# A minibinder against the type III secretion chaperone SycN

The binder covers a surface of betaproteobacterial SycN made up of a β-sheet edge, the sheet face beside it and a neighbouring helical patch. Leucine, methionine and valine side chains lie here among arginine, lysine and histidine. The binder has 85 residues and lays its first strand along the sheet edge.

Target sequence: MTPMIASTLEEFGRSIGMDALATDATGTLSLRLGRERRLSFHASNTGVLLMLSAPLAAGNQLETKCRALTLCRLSQGWHLPVRAGLTSDGHLVFTTQLEAREFRLHVLEQACELLGHLHDQIHFQG

Starting binder: MNDEGVVIFLEVFKNEDGSMRIEISNFNEDIGEEKKAVKDMPNEEGRALLRHILEADVSTPDDMLAALEAKSPEFAEIFREAISR

The predicted pose of the binder on its target:
Amino acid sequence: MTPMIASTLEEFGRSIGMDALATDATGTLSLRLGRERRLSFHASNTGVLLMLSAPLAAGNQLETKCRALTLCRLSQGWHLPVRAGLTSDGHLVFTTQLEAREFRLHVLEQACELLGHLHDQIHFQG
Amino acid sequence: MNDEGVVIFLEVFKNEDGSMRIEISNFNEDIGEEKKAVKDMPNEEGRALLRHILEADVSTPDDMLAALEAKSPEFAEIFREAISR
């Protein structure tokens, strides 16, 4: 993990009121956000893969998955490319890759807002 | 193969000729490694495959392989090779 990634994670921790955010030896950091959401960082020498996951609501799961793919297709208009996926526990994930040279607090905050927004839009049909 | 800590990503693109590109990623969270399989196919074939994948509740590489084998054995082979490397 580069010094810049470590520094940005420390700044992010301070901005959300959490001490000493750092990845483990494999470059992984996972944060529980409220009751349902999990924010994960997977750092490497090329950048950080940022993931925000949440459980799929019961009912309408096929529709929810289709909507997730549609939102990611429209990501051509977002400033960050986004992918959708499923964890082994069946949670819905939105993810974006941030290059190491882009991994600054402002960019990280914008990415978190985007991924959170996508999860919020998924729930409008519930 | 160890399925724990795996995230399966799916991306869909429309090619200029109207065909569909489907990209399937297997990301191992434990080691931070991603393996990607890509296939272009006619749009109608792609839509049928996507619906099958989404209905099959795929959350592990074995689930994805089974879903792909049912609809696109060629893509299943591509995915199997990608995740075996």
């Amino acid at each position: 993990m580069t010094p810049m990634i470590a520094s940005t994670l420390e700044e992010f921790g301070r901005s959300i009121g959490m001490d000493a955010l750092a990845t483990d030896a494999t470059g992984t950091l996972s944060l529980r956000l409220g009751r349902e959401r999990r924010l994960s960082f997977h750092a490497s020498n090329t950048g950080v893969l940022l993931m925000l996951s949440a459980p799929l609501a019961a009912g309408n799961q096929l529709e929810t998955k289709c909507r997730a793919l549609t939102l990611c297709r429209l990501s051509q208009g977002w400033h960050l490319p986004v992918r959708a996926g499923l964890t082994s526990d069946g949670h819905l994930v939105f993810t974006t890759q941030l290059e190491a040279r882009e991994f600054r607090l402002h960019v990280l905050e914008q990415a978190c807002e985007l991924l959170g927004h996508l999860h919020d839009q998924i729930h409008f049909q519930g | 193969m160890n399925d724990e800590g795996v995230v399966i990503f799916l991306e869909v693109f429309k090619n200029e000729d109207g065909s569909m590109r489907i990209e399937i990623s297997n990301f191992n969270e434990d080691i931070g490694e991603e393996k990607k399989a890509v296939k272009d196919m006619p749009n109608e074939e792609g839509r049928a495959l996507l619906r099958h994948i989404l209905e099959a509740d795929v959350s592990t590489p074995d689930d994805m392989l089974a879903a792909l084998e049912a609809k696109s054995p060629e893509f299943a082979e591509i995915f199997r090779e990608a995740i075996s490397r």

Every structure described here, and every gain, loss or tie in binding, is computed rather than measured.

## 1. E11Q

Binder Glu11, in the first strand, rests against target Arg83. With E11Q, predicted binding improves, and this design becomes the current lead. Gln11 keeps the contact, while binder Phe13 now meets target Gln76. A negative charge appears unnecessary here, and the added packing may help.

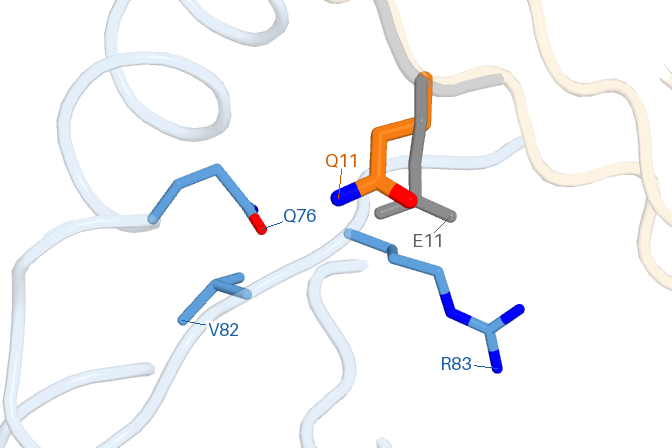
E11Q with target Gln76, Val82 and Arg83, showing the old side chain in gray, the new in orange and target residues in blue. Each close-up shows one of several predicted models, with close polar atoms joined by dashes; the text goes by what most predictions agree on, which may be fewer bonds.

## 2. E34Y

Binder Glu34, in the third strand, forms a salt bridge with target Arg83. The E34Y variant is predicted to bind far less tightly than the current lead. Tyr34 hydrogen-bonds to the arginine and lies against it, but binder Phe9 and Ser25 lose their contacts with it. The bulky, neutral ring probably disturbs this cluster as well as removing the charge pair.

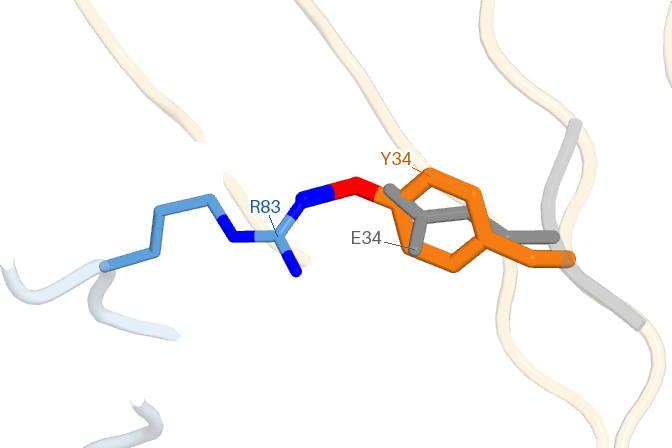
E34Y with target Arg83.

## 3. D3N+A48R

Two changes are made to the binder: D3N, at a loop residue that grazes target Ser88, and A48R, at a first-helix residue with no lasting target contact. The predicted outcome is an improvement, and both join E11Q in the current lead. Neither gains a contact, so the interface does not explain the benefit, and neither can be credited alone.

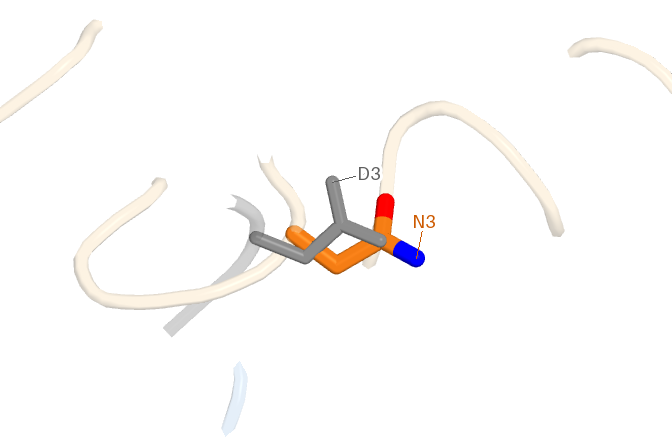
D3N, with no target residue near enough to draw.

## 4. M1F+N26A

Binder Met1, at the amino terminus, and Asn26, in the second strand, have no regular partner on SycN. Applied to the current lead, M1F+N26A disfavors modelled binding. The replacements also stay clear of the target, although binder Phe9 gains contact with target Val93. The contacts leave the decline unexplained.

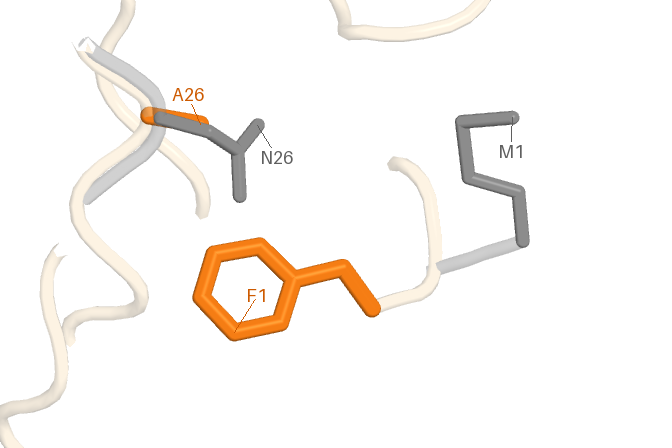
M1F+N26A, with the old binder laid onto the new pose and no target residue near enough to draw.

## 5. F9W+V12D

F9W+V12D alters the binder's first strand, where Phe9 nestles against target Met51, Arg83 and Thr95, and Val12 brushes target Arg73. The result is a much looser predicted binder than the current lead. Asp12 gains a salt bridge to Arg73, but Trp9 retains only Arg83, and binder Val7 loses target Val93. The indole may be too large for this site, though aspartate, a poor strand former, could also be responsible.

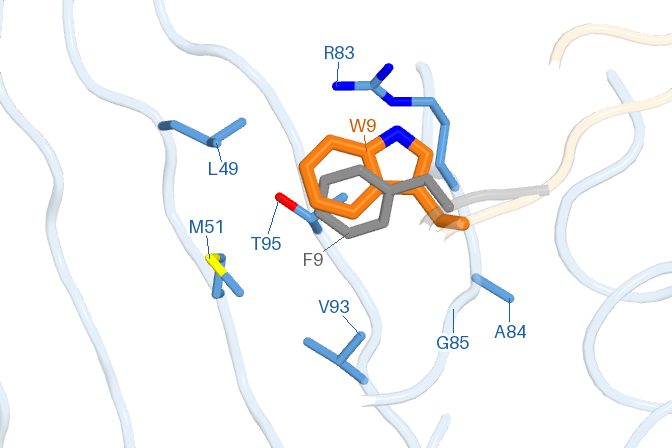
F9W with target residues including Met51, Arg83, Val93 and Thr95.

## 6. S25D+A56G

Binder Ser25, in the second strand, hydrogen-bonds to target Arg83, while Ala56, in the first helix, has no settled contact. With S25D+A56G, predicted binding holds, and the current lead stays. Asp25 forms a salt bridge with Arg83, and the Gly56 backbone hydrogen-bonds to target Lys65, which loses its salt bridge to binder Asp57. Gains and losses may cancel.

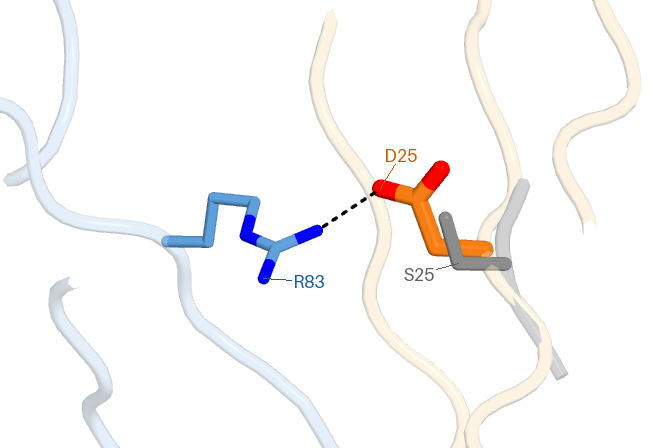
S25D, from S25D+A56G, with target Arg83.

## 7. S25D

Here only binder Ser25, the hydrogen-bond partner of target Arg83, changes. Taken alone, S25D is expected to bind about as tightly as the current lead, and is not kept. The salt bridge forms again, perhaps adding little because binder Glu34 already pairs with that arginine.

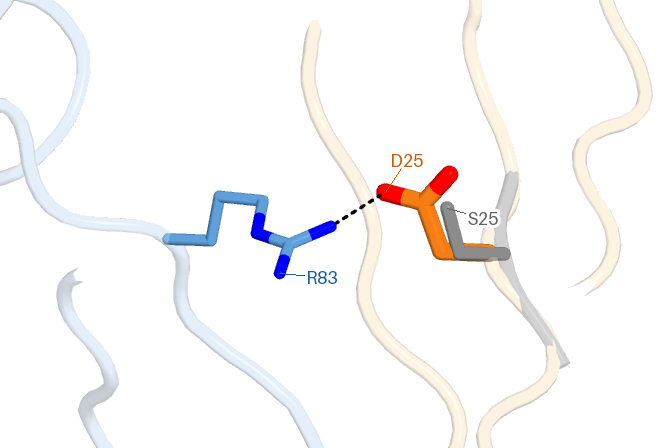
S25D with target Arg83.

## 8. M1F+S25D

M1F+S25D changes the binder's unengaged Met1 together with the serine that bonds to target Arg83. The computed outcome is essentially no change. Asp25 again pairs with the arginine, and Phe1 finds no partner. Since M1F is tolerated here, N26A is the likelier cause of the decline in design 4, though it is not tested alone.

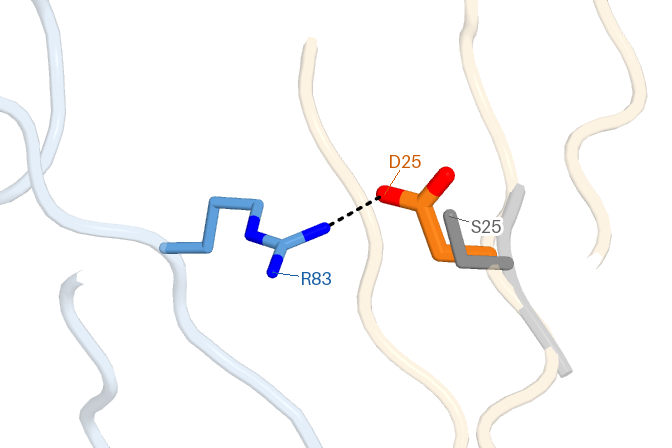
S25D, from M1F+S25D, with target Arg83.

## 9. R51E+S59T

Binder Arg51, in the first helix, skims target Leu62, and binder Ser59, in a loop, sits against target Leu86 and Ser88. Applied to the current lead, R51E+S59T is predicted to weaken binding. Glu51 remains peripheral, while Thr59 keeps Ser88 but loses Leu86. Its extra methyl may fit poorly, but that effect cannot be separated from the charge reversal.

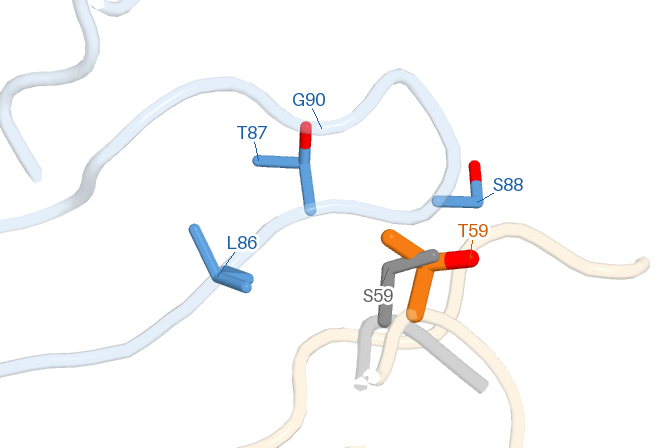
S59T with target Leu86, Thr87, Ser88 and Gly90.

## 10. E74K

E74K reverses a charge in the binder's third helix, where Glu74 makes no sustained target contact. The resulting binder is modelled as far looser than the current lead. Lys74 also lacks a partner, yet the salt bridge from binder Asp57 to target Lys65 disappears. Added positive charge may be unwelcome opposite this basic surface, though no direct contact explains the loss.

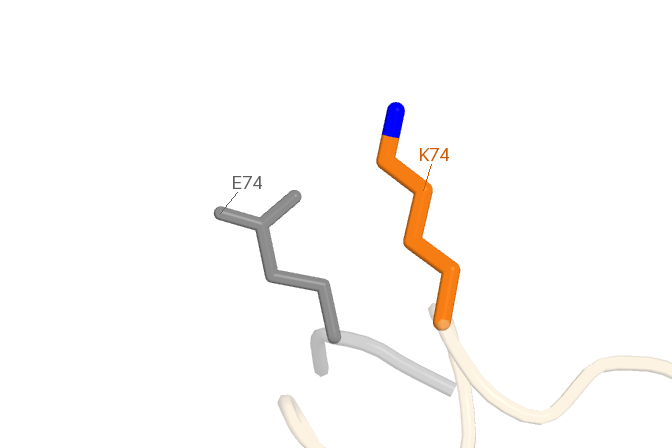
E74K, with the old binder laid onto the new pose and no target residue near enough to draw.

## 11. N28D

Binder Asn28, in the second strand, does not consistently touch SycN. With N28D, computed binding holds, and the current lead is retained. Asp28 is equally uninvolved, which probably explains the tolerance.

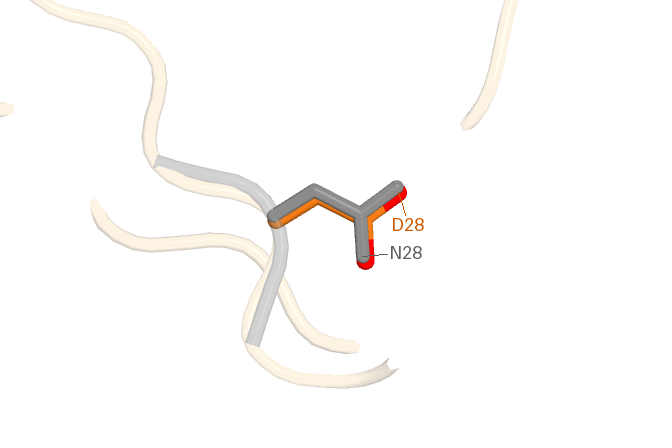
N28D, with no target residue near enough to draw.

## 12. G32S+A56G

Binder Gly32, in the third strand, and Ala56, in the first helix, both lack stable target contacts. The G32S+A56G variant may well match the current lead in predicted affinity, and is not adopted. Ser32 hydrogen-bonds to target Thr28 and His42, while Gly56 remains unengaged. The new bonds may only repay the cost of displacing water.

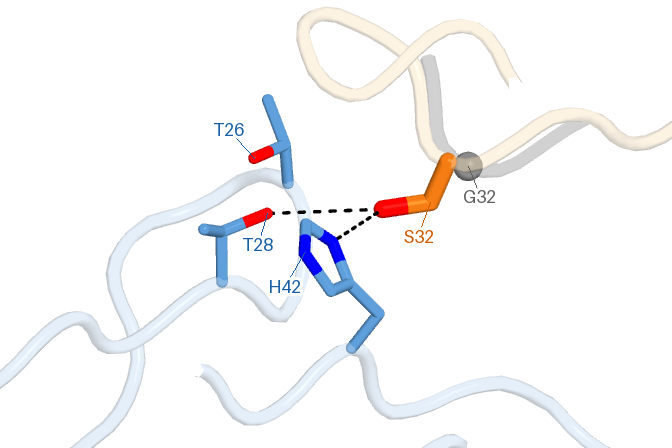
G32S with target Thr26, Thr28 and His42.

## 13. L10P+E29Q

Binder Leu10, in the first strand, touches target Leu69 and pairs its backbone with target Ala84. Binder Glu29, in a loop, forms a salt bridge with target Arg38, hydrogen-bonds to His42 and leans on His42 and Met51. The predicted outcome of L10P+E29Q is a steep decline.

Pro10 loses the backbone bond and most of the packing, and Gln29 merely rests against His42. Proline lacks an amide hydrogen and plausibly disrupts strand pairing, but either mutation could be costly.

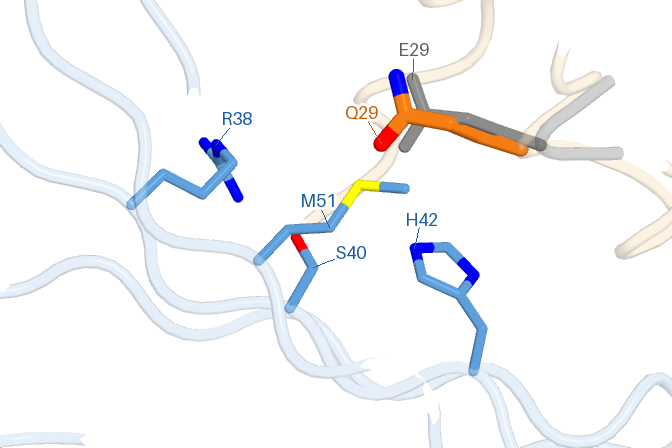
E29Q with target Arg38, Ser40, His42 and Met51.

## 14. E55F

Binder Glu55, in the first helix, lies against target Leu62. Applied to the current lead, E55F strongly disfavors predicted binding. Phe55 still meets Leu62, and binder Phe13 reaches target Leu74, but binder Asp57 and Ser59 lose their respective contacts with target Lys65 and Ser88. Although a ring suits leucine chemically, its bulk or the lost charge may displace the adjoining loop.

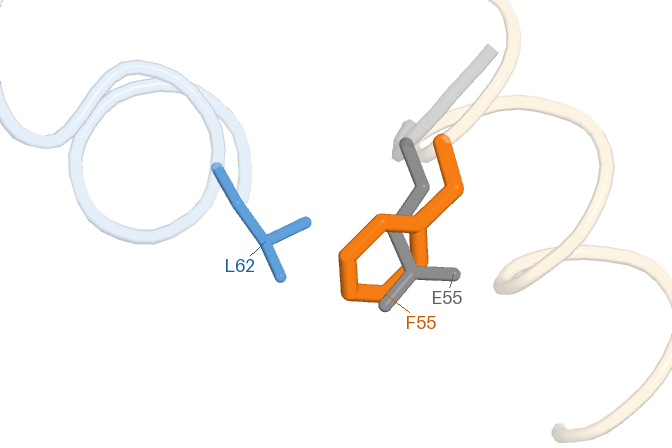
E55F with target Leu62.

## 15. F27R

F27R replaces a ring in the binder's second strand that covers target His42, Leu49 and Met51. The resulting binder is expected to be looser than the current lead. Arg27 reaches the same residues, but packing is lost between binder Val7 and target Val93, and between binder Glu29 and target His42. A charged group probably suits this largely nonpolar patch less well.

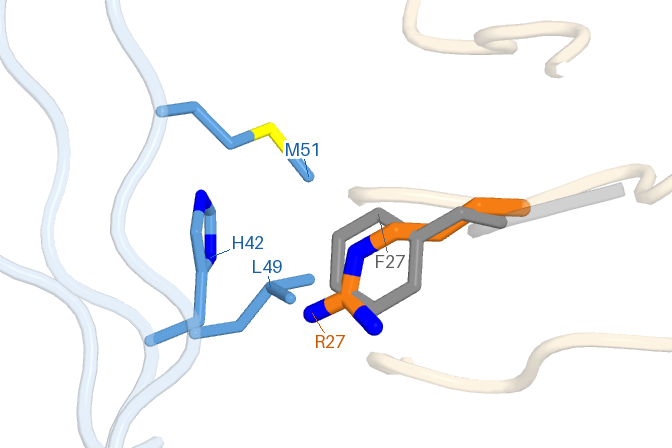
F27R with target His42, Leu49 and Met51.

## 16. E29P+D57S

The binder's loop residues Glu29 and Asp57 form salt bridges with target Arg38 and Lys65, respectively. With E29P+D57S, modelled binding worsens sharply. Pro29 only grazes target Thr28 and His42, and Ser57 keeps a hydrogen bond to Lys65. Backbone bonds from binder Val6 to target Ser88 and from binder Leu54 to Lys65 also vanish. Losing both charge pairs may loosen the wider interface, though each mutation's share is unknown.

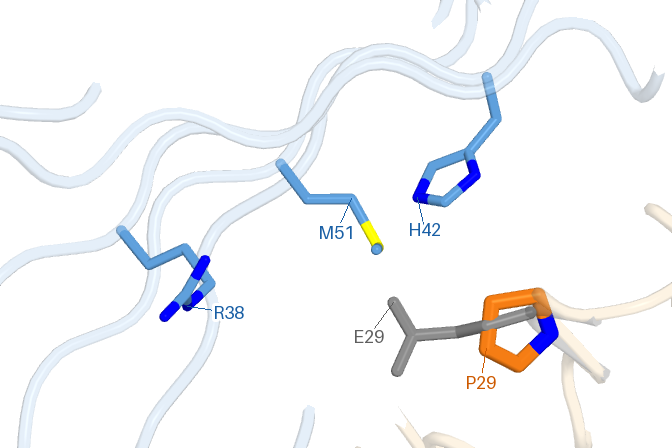
E29P with target Arg38, His42 and Met51.

## 17. Q11W

In the current lead, binder Gln11 hydrogen-bonds to target Gln76 and rests against target Arg83. The Q11W variant is predicted to bind far less tightly. Trp11 keeps the arginine contact but loses the hydrogen bond. Since glutamine also outperforms glutamate, this site seems to prefer a neutral, polar side chain of moderate size.

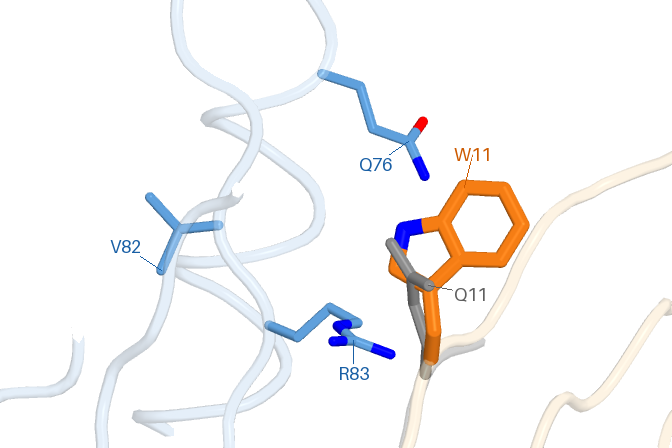
Q11W with target Gln76, Val82 and Arg83.

## What SycN wants from a binder

The best design overall is design 3, carrying E11Q+D3N+A48R. It is predicted to bind better than the start, with a confidently modelled interface.

Final binder: MNNEGVVIFLQVFKNEDGSMRIEISNFNEDIGEEKKAVKDMPNEEGRRLLRHILEADVSTPDDMLAALEAKSPEFAEIFREAISR

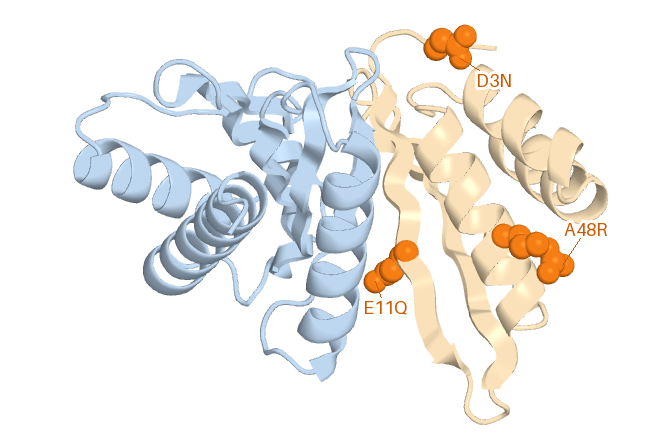
The final complex, with SycN pale blue, the binder pale orange and the side chains changed by D3N, E11Q and A48R as orange spheres.

The predictions favor an intact edge strand, with the backbones of binder Val6, Ile8 and Leu10 paired to target Ser88, Leu86 and Ala84. Nonpolar side chains flank it: binder Val7, Phe9 and Phe27 surround target Met51, and binder Leu54 lies against target Leu62 and Leu69.

They also favor acids at binder positions 29, 34 and 57, facing target Arg38, Arg83 and Lys65, along with glutamine at 11, glutamate at 55 and 74, and possibly a small residue at 59. Extra polar bonds from positions 25 and 32 bring no evident gain. The changes to avoid are large aromatics at 11, 34 or 55, arginine at 27 and lysine at 74. Tryptophan at 9, aspartate at 12 and proline at 10 or 29 are also suspect, though they appear only in paired mutations.